Fitting a minibinder to a GAF domain-containing protein

A binder for this site on a GAF domain-containing protein from Boseongicola must cover two kinds of surface at once. One is a helix where greasy leucines lie among hydroxyl groups and charged arginines. The other is a set of loops offering small nonpolar side chains and exposed backbone. Every structure and binding effect described here is a computational prediction, not a measurement.

Target sequence: MREGLINSAPARFDLGDLGLLDGASEREFEVITRTAGVVLQSSAALFCLLDEPRSSVFIRSRYIPRGSSLLPDKYAQHHSMFARIIERNKGVKITDLAEVAEFGEAFEPSVLPFKSALIEPVYGPAMEPIGCLAVLSNVPRKWAELERMELRDQAHLLSRYVLLRASLETLKRLSRERDALSKAQRYHN

Starting binder, 66 residues: MSEKYSKEELVEVISQHARIFKEKQGGNFSREDVRELFKLLVEELNLDISEEEIEEMVEKVLEKVR

This is the structural model for those sequences.
């Protein structure tokens, strides 16, 4: 049994190394994001990730049924509502974005043409908050607790697939260590 | 015999993540969580591993992370 990977598996995984920040299509992320948007009858749904090295928030997956291509793929982290919610590590119900002073400049109407939001964190392999799943409405909207619980369940599914990707990366590292050790033993023995 | 990934490596991967979850958050993967993760890994890697072998790996993870 190899011990080296345990010692080299820090509390935080690099999301870029997991392929989560490169924009490649992922069927499961798209399905879960769309399901959240459809079930909650929202104007849009977004799966967002913190890209800490680039100080930005990356939209990993989106569902916009009456779609606009005007939403950017990334937001500056220090001005992003999503970054602040992820850092707080709890879900948020926002009935009217125009009235939420707490997020101040984190929300710009010309960038996010929506008026209300329901947002739940998404977690990484060490159960650290790494992103969020948001549903957005183009009108102010009171969000029921049952709706928040439903969104949280979808966010948990996203967290499950993030854990899968981390597992695959860990597996690759174990395999590389196995091959390197086997090669070294052949040459020294 | 020349599989890209061994069953022992698969068990160790899931065990490492379960240990981190337990250590950092005080939580435990359920038996069904572990089973589903193995099924996803086997499918993603296109491995020839039976349902019985998956159950053996699940038991090993639960033993290691107890």
């Amino acid at each position: 049994m190899r011990e080296g990977l345990i010692n080299s598996a820090p509390a935080r995984f690099d999301l870029g190394d997991l392929g989560l920040l490169d924009g490649a299509s992922e069927r499961e992320f798209e399905v879960i994001t769309r399901t959240a948007g459809v079930v909650l009858q929202s104007s849009a749904a977004l799966f967002c990730l913190l890209d800490e090295p680039r100080s930005s928030v990356f939209i990993r997956s989106r569902y916009i049924p009456r779609g606009s291509s005007l939403l950017p793929d990334k937001y500056a982290q220090h001005h992003s509502m999503f970054a602040r919610i992820i850092e707080r590590n709890k879900g948020v119900k926002i009935t009217d974005l125009a009235e939420v002073a707490e997020f101040g400049e984190a929300f710009e109407p010309s960038v996010l043409p929506f008026k209300s939001a329901l947002i739940e964190p998404v977690y990484g392999p060490a159960m650290e908050p790494i992103g969020c799943l948001a549903v957005l409405s183009n009108v102010p909207r009171k969000w029921a607790e049952l709706e928040r619980m439903e969104l949280r369940d979808q966010a948990h599914l996203l967290s499950r697939y993030v854990l899968l990707r981390a597992s695959l990366e860990t597996l690759k590292r174990l395999s590389r260590e196995r091959d390197a050790l086997s090669k070294a033993q052949r040459y020294h023995n | 015999m020349s599989e890209k990934y061994s069953k022992e490596e698969l068990v160790e991967v899931i065990s490492q993540h379960a240990r981190i979850f337990k250590e950092k958050q005080g939580g435990n993967f359920s038996r069904e969580d572990v089973r589903e993760l193995f099924k996803l890994l086997v499918e993603e890697l296109n491995l020839d591993i039976s349902e019985e072998e998956i159950e053996e790996m699940v038991e090993k993870v639960l033993e290691k992370v107890r």

All mutations are in the binder, and each variant is built on and compared with the best design so far.

What happens with V13A and H17I, both in the binder's first helix? Predicted binding is greatly improved, and both are carried forward. Ala13 keeps valine's contacts with the target's Thr170 and Leu171 but leaves Ser167. Where His17 met the target's Phe13, Leu163, Ala166 and Ser167, Ile17 meets only Phe13 and Ala166. A smaller residue at 13 and a nonpolar one at 17 may seat the helix more comfortably, though their contributions cannot be separated.

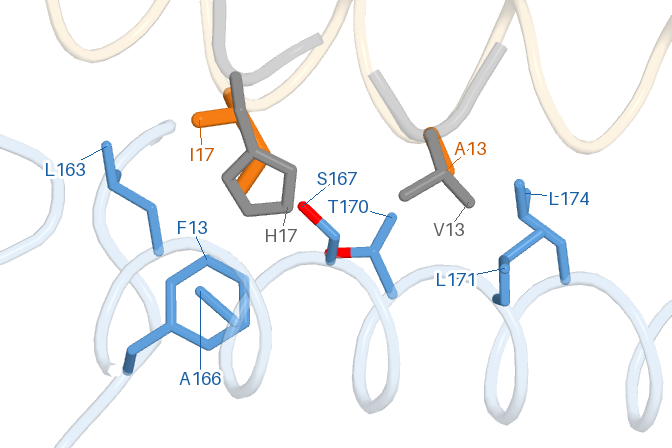
V13A and H17I near the target's Phe13, Ala166, Thr170 and Leu171, with old side chains gray, new ones orange and target residues blue. Each close-up shows one of several predicted models, with close polar atoms joined by dashes; the text follows the consensus of the predictions, so the two can differ.

How does K24Y in the first helix fare with L37H in the second? Predicted binding is essentially unchanged, and neither is kept. Tyr24 retains lysine's contact with the target's Ala126 and adds Leu5. His37 lies against the target's Leu163, as leucine did, and adds a hydrogen bond to Ser167. These additions bring no net benefit in this pairing.

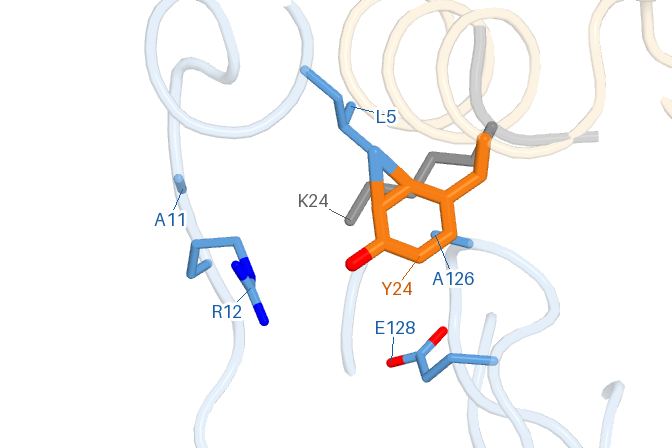
K24Y near the target's Leu5, Ala126 and Glu128.

What if L10W and L37Y place an aromatic ring on each of these helices? The calculation strongly disfavors the variant. Leu10 and Leu37 had rested on the target's Leu171 and Leu163, respectively, but now no reliable binding arrangement emerges. One or both rings may be too large for the space a leucine fills.

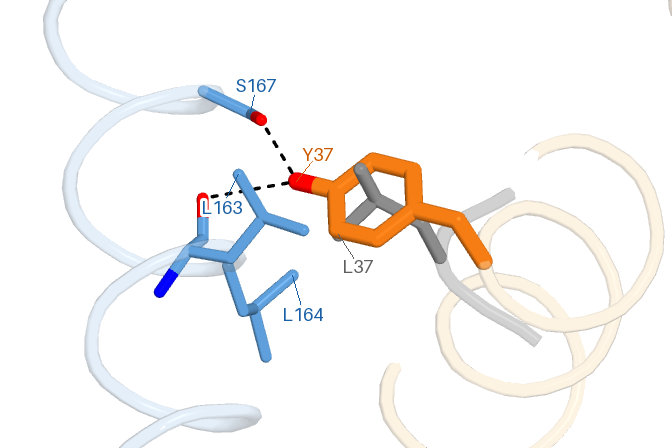
L37Y near the target's Leu163, Leu164 and Ser167.

What comes of the neighboring first-helix mutations R19L and I20A? Predicted affinity rises, and both join the best design so far. Arg19 had no consistent partner, whereas Leu19 rests on the target's Pro10. Ile20 had lain against the target's Pro10, Ala11 and Ala126, while Ala20 only grazes that region, and binder Phe21 gains contact with Ala126. Leucine suits proline's nonpolar ring, and alanine may give the loops room; either could underlie the gain.

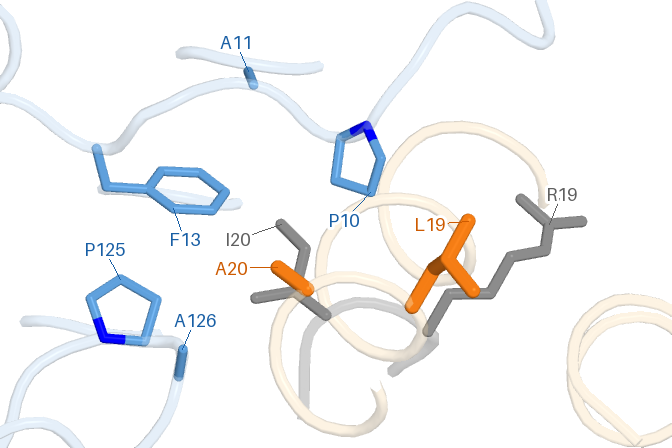
R19L and I20A near the target's Pro10, Ala11 and Ala126.

How does I17W do alongside K64Y in the third helix? The variant is inferior by the score and is dropped. Trp17 keeps the target's Phe13, Ala166 and Ser167, adds Ala11, Arg12, Pro125 and Leu163, and hydrogen-bonds to Thr170 and the Ala166 backbone. Lys64 had brushed the target's Asn7, while Tyr64 sits on Leu5. However, binder Gln16 loses the target's Thr170, and binder Glu44 loses Leu164. The large indole may displace its neighbors, so more contact need not mean a better fit.

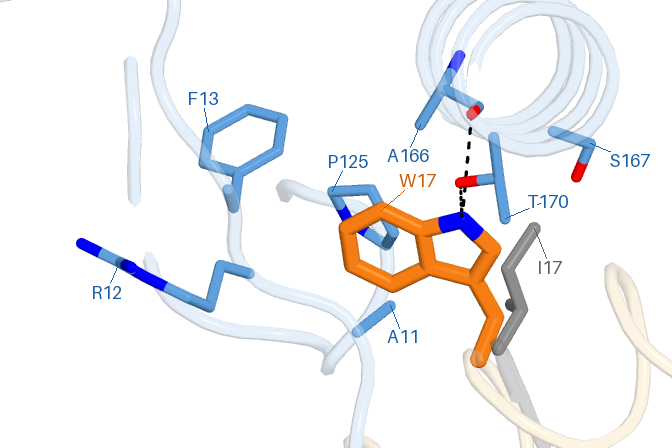
I17W near the target's Phe13, Pro125, Ala166 and Thr170.

What about L37H again, this time with E9Q in the first helix? The pair is predicted to be helpful, and both are carried forward. Gln9 gives up glutamate's salt bridge to the target's Arg178 and only skims the nearby helix. His37 again keeps the target's Leu163 and hydrogen-bonds to Ser167, a sensible match for a hydroxyl among leucines. Since L37H brought no gain beside K24Y, its value may depend on the surrounding sequence.

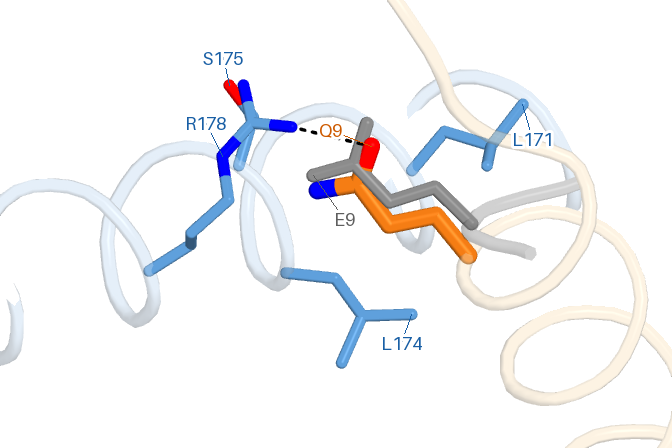
E9Q near the target's Leu171, Leu174, Ser175 and Arg178.

What follows from the reversal Q9E, together with F21Y in the same helix? Predicted affinity holds about level, so the best design so far stands. Glu9 restores the salt bridge to the target's Arg178, and Tyr21 covers the target's Ala126 and Met127 just as phenylalanine did. The bridge seems to be worth little, perhaps because water competes for both charges.

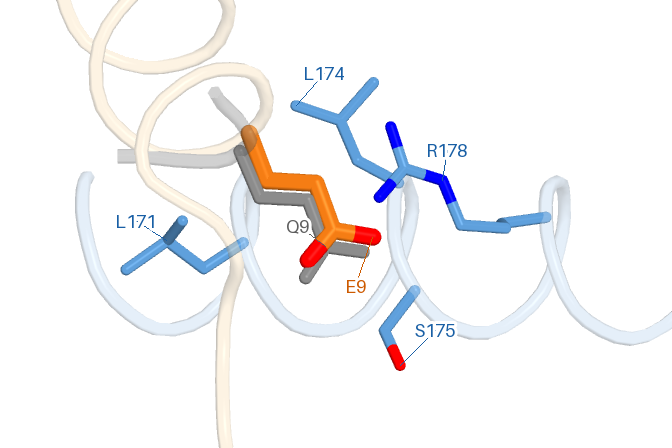
Q9E near the target's Leu174, Ser175 and Arg178.

Where does K24Y lead when paired with its neighbor Q25N? Predicted binding is sharply reduced. Tyr24 keeps lysine's contact with the target's Glu128 but loses Ala126. Gln25 had touched the target's Met127 and hydrogen-bonded to the backbone of both Ala126 and Met127; Asn25, one carbon shorter, keeps only the Ala126 bond. Binder Glu12 and Gln16 also lose their hydrogen bonds to the target's Ser8 and Ala11. K24Y was tolerated earlier, which casts suspicion on Q25N.

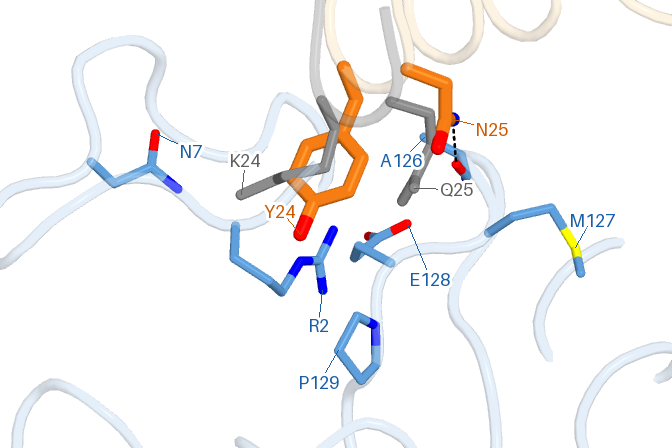
K24Y and Q25N near the target's Ala126, Met127 and Glu128.

What is the effect of F21Y with D33A in the second helix? They are predicted to be harmless, but are not kept. The binder shifts, and Tyr21 leaves the target's Met127, keeps Ala126, reaches Arg12 and Phe13, and hydrogen-bonds to the Ala11 backbone. Asp33 had no regular partner, while Ala33 meets the target's Ala126 and Met127. These gains may offset the loss of the bonds from binder Glu12 and Gln16 to the target's Ser8 and Ala11.

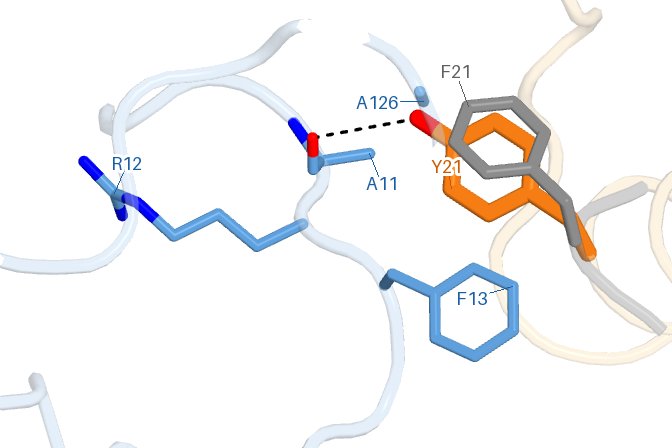
F21Y near the target's Ala11, Arg12, Phe13 and Ala126, with the old binder laid onto the new pose.

What happens when E12D and Q25N shorten two first-helix side chains? Predicted affinity falls steeply. Glu12 had hydrogen-bonded to the target's Ser8 and lain against Leu174, whereas Asp12 loses Ser8 and makes only glancing contact with Leu174 and Arg178. Asn25 again misses the target's Met127. Both keep their functional groups, so the likely problem is reach, at one position or both.

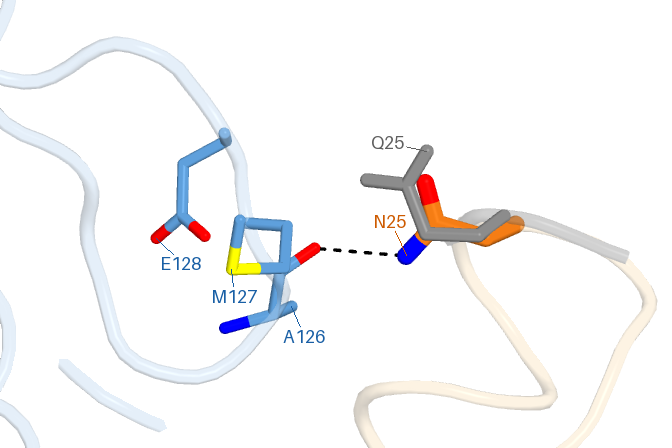
Q25N near the target's Ala126, Met127 and Glu128.

How is the reversal A20I received with L41I in the second helix? This variant is far inferior by the score. Ile20 presses on the target's Phe13, where alanine had only skimmed Pro10, Ala11 and Ala126. Ile41 keeps the target's Ser167 but loses leucine's contacts with Leu168 and Leu171. Binder Glu12 and Gln16 lose their bonds to the target's Ser8 and Ala11, and binder Lys24 nears the like-charged Arg12 of the target. Extra bulk at 20 may push the loop away.

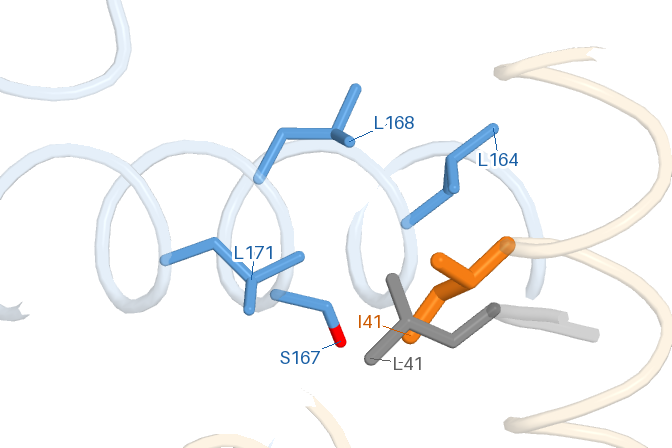
L41I near the target's Ser167, Leu168 and Leu171.

And what if L41I is combined with Q9E instead? Predicted binding is about the same, and the variant is set aside. Ile41 again loses the target's Leu168 and Leu171. Glu9 regains its salt bridge to the target's Arg178, which also bonds to the backbone of binder Lys4. Unless those bonds mask a cost, L41I is tolerated, pointing to A20I as the main cause of the previous decline.

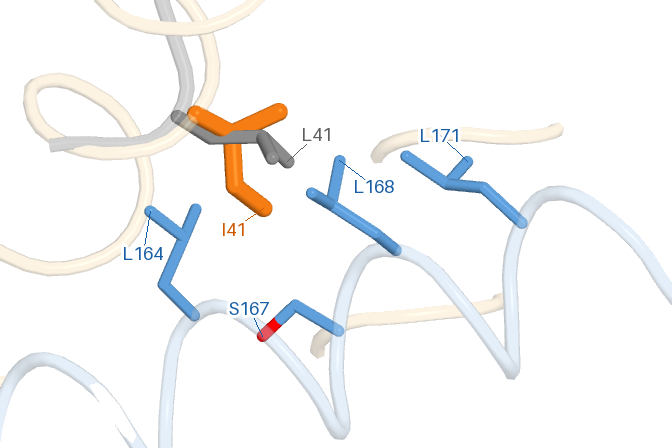
L41I beside the target's Leu164, Ser167, Leu168 and Leu171.

What results from A13Q in the first helix and E44K in the second? The pair is predicted to be very harmful, and no dependable pose is found. Ala13 had nestled against the target's Thr170 and Leu171, and Glu44 against Leu164. A long polar side chain at 13 plausibly cannot fit, although the charge reversal at 44 may also matter.

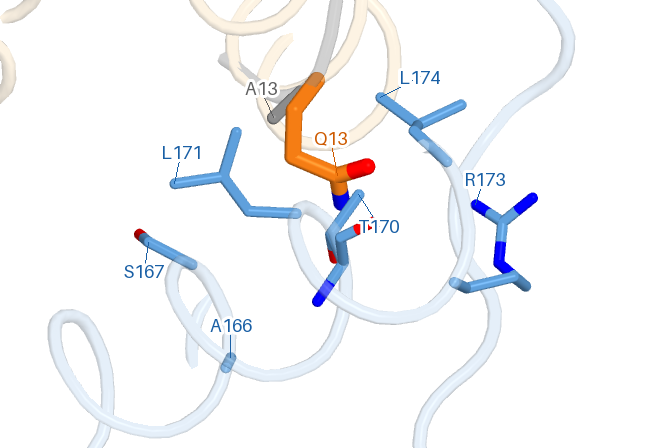
A13Q near the target's Thr170 and Leu171, with the variant laid onto the earlier design's pose.

How do K4Y, in the binder's opening loop, and E44F perform? Predicted binding is reduced. Neither lysine nor tyrosine at 4 holds a lasting contact with the target. Phe44 keeps glutamate's contact with the target's Leu164 and adds Leu168, seemingly a good hydrophobic match. The contacts do not explain the decline.

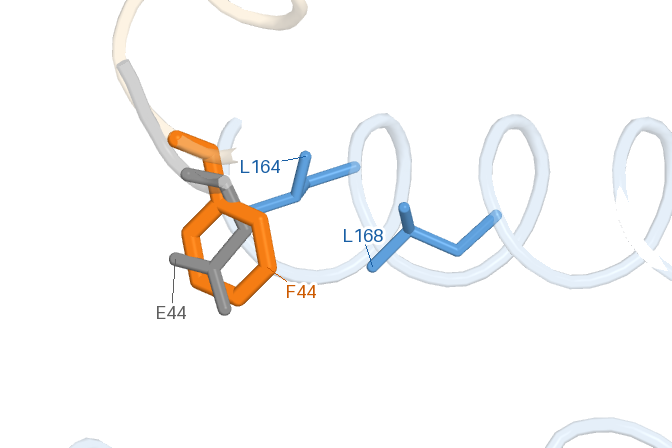
E44F near the target's Leu164 and Leu168.

What do E12R and I17L do to the first helix's fit? They are heavily disfavored by the calculation. Arg12 stays on the target's Leu174 but loses glutamate's bond to Ser8. Leu17 keeps the target's Phe13 and Ser167 and trades Pro125 for Ala166. The binder shifts, with its Gln16 and Leu19 leaving the target's Ala11 and Ser8. Arginine is a poor substitute for a hydrogen-bond acceptor, but leucine's different branching could also move the helix.

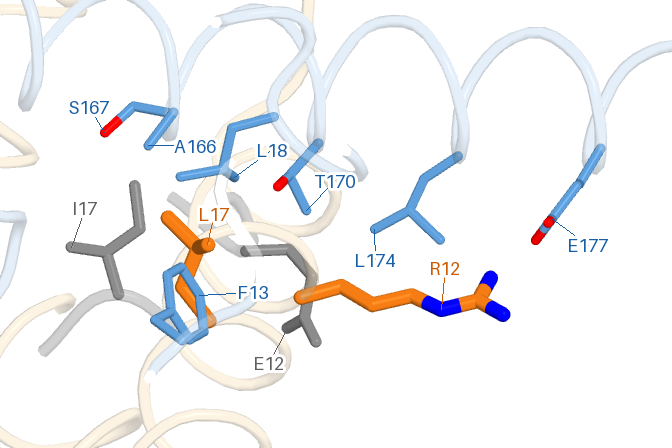
I17L and E12R near the target's Phe13, Ala166, Ser167 and Leu174.

How does the binder respond to Q16F and L41Y? Predicted affinity drops dramatically, with no trustworthy pose. Gln16 had formed a backbone-to-backbone hydrogen bond with the target's Ala11 and another bond to Arg173, while Leu41 lay against the target's Ser167, Leu168 and Leu171. Phenylalanine lacks glutamine's polar tip, and either ring could crowd the interface.

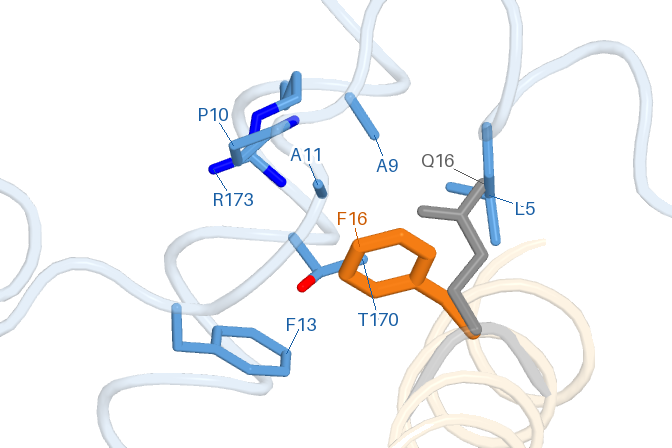
Q16F near the target's Ala11, Thr170 and Arg173.

What is the outcome of E12H with H37Q? Predicted binding is greatly reduced. Gln37 preserves histidine's contact with the target's Leu163 and its bond to Ser167. His12 retains the target's Leu174 but loses Ser8, and binder Gln16 and Leu19 again leave the target's Ala11 and Ser8. This suggests position 12 is the weak point, with glutamate helping to hold that loop.

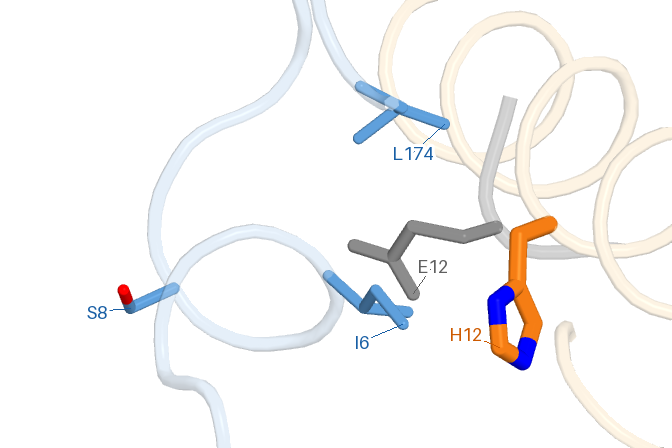
E12H near the target's Ile6, Ser8 and Leu174.

The best design overall carries E9Q, V13A, H17I, R19L, I20A and L37H. It is far superior to the start by the score, and its interface is predicted with confidence.

Final sequence: MSEKYSKEQLVEAISQIALAFKEKQGGNFSREDVREHFKLLVEELNLDISEEEIEEMVEKVLEKVR

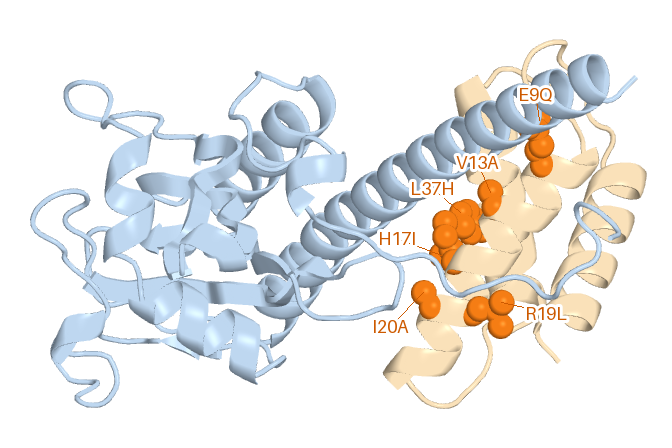
The final complex, with the target pale blue, the binder pale orange and side chains that differ from the start as orange spheres.

Against the target's helix, the predictions favor compact nonpolar side chains: Ala13 on the target's Thr170 and Leu171, and Ile17 between the target's Ser167, Phe13 and Pro125. Binder Leu10, Leu40, Leu41 and Leu45 cover the target's Leu164, Leu168 and Leu171, while binder His37 combines contact with the target's Leu163 and a hydrogen bond to Ser167.

Along the loops, they favor Leu19 on the target's Pro10, a small Ala20, and phenylalanine or tyrosine at 21 beside the target's Ala126. Polar contacts appear to need the right length and chemistry: Glu12 for the target's Ser8, Gln16 for Arg173 and the Ala11 backbone, and Gln25 for the Ala126 and Met127 backbone. A salt bridge from position 9 looks optional.

The calculations argue against replacing Glu12, shortening Gln25, enlarging positions 13 or 20, and putting large aromatic rings at 10, 16, 17, 37 or 41. Because the mutations came in pairs, each of these warnings remains an inference.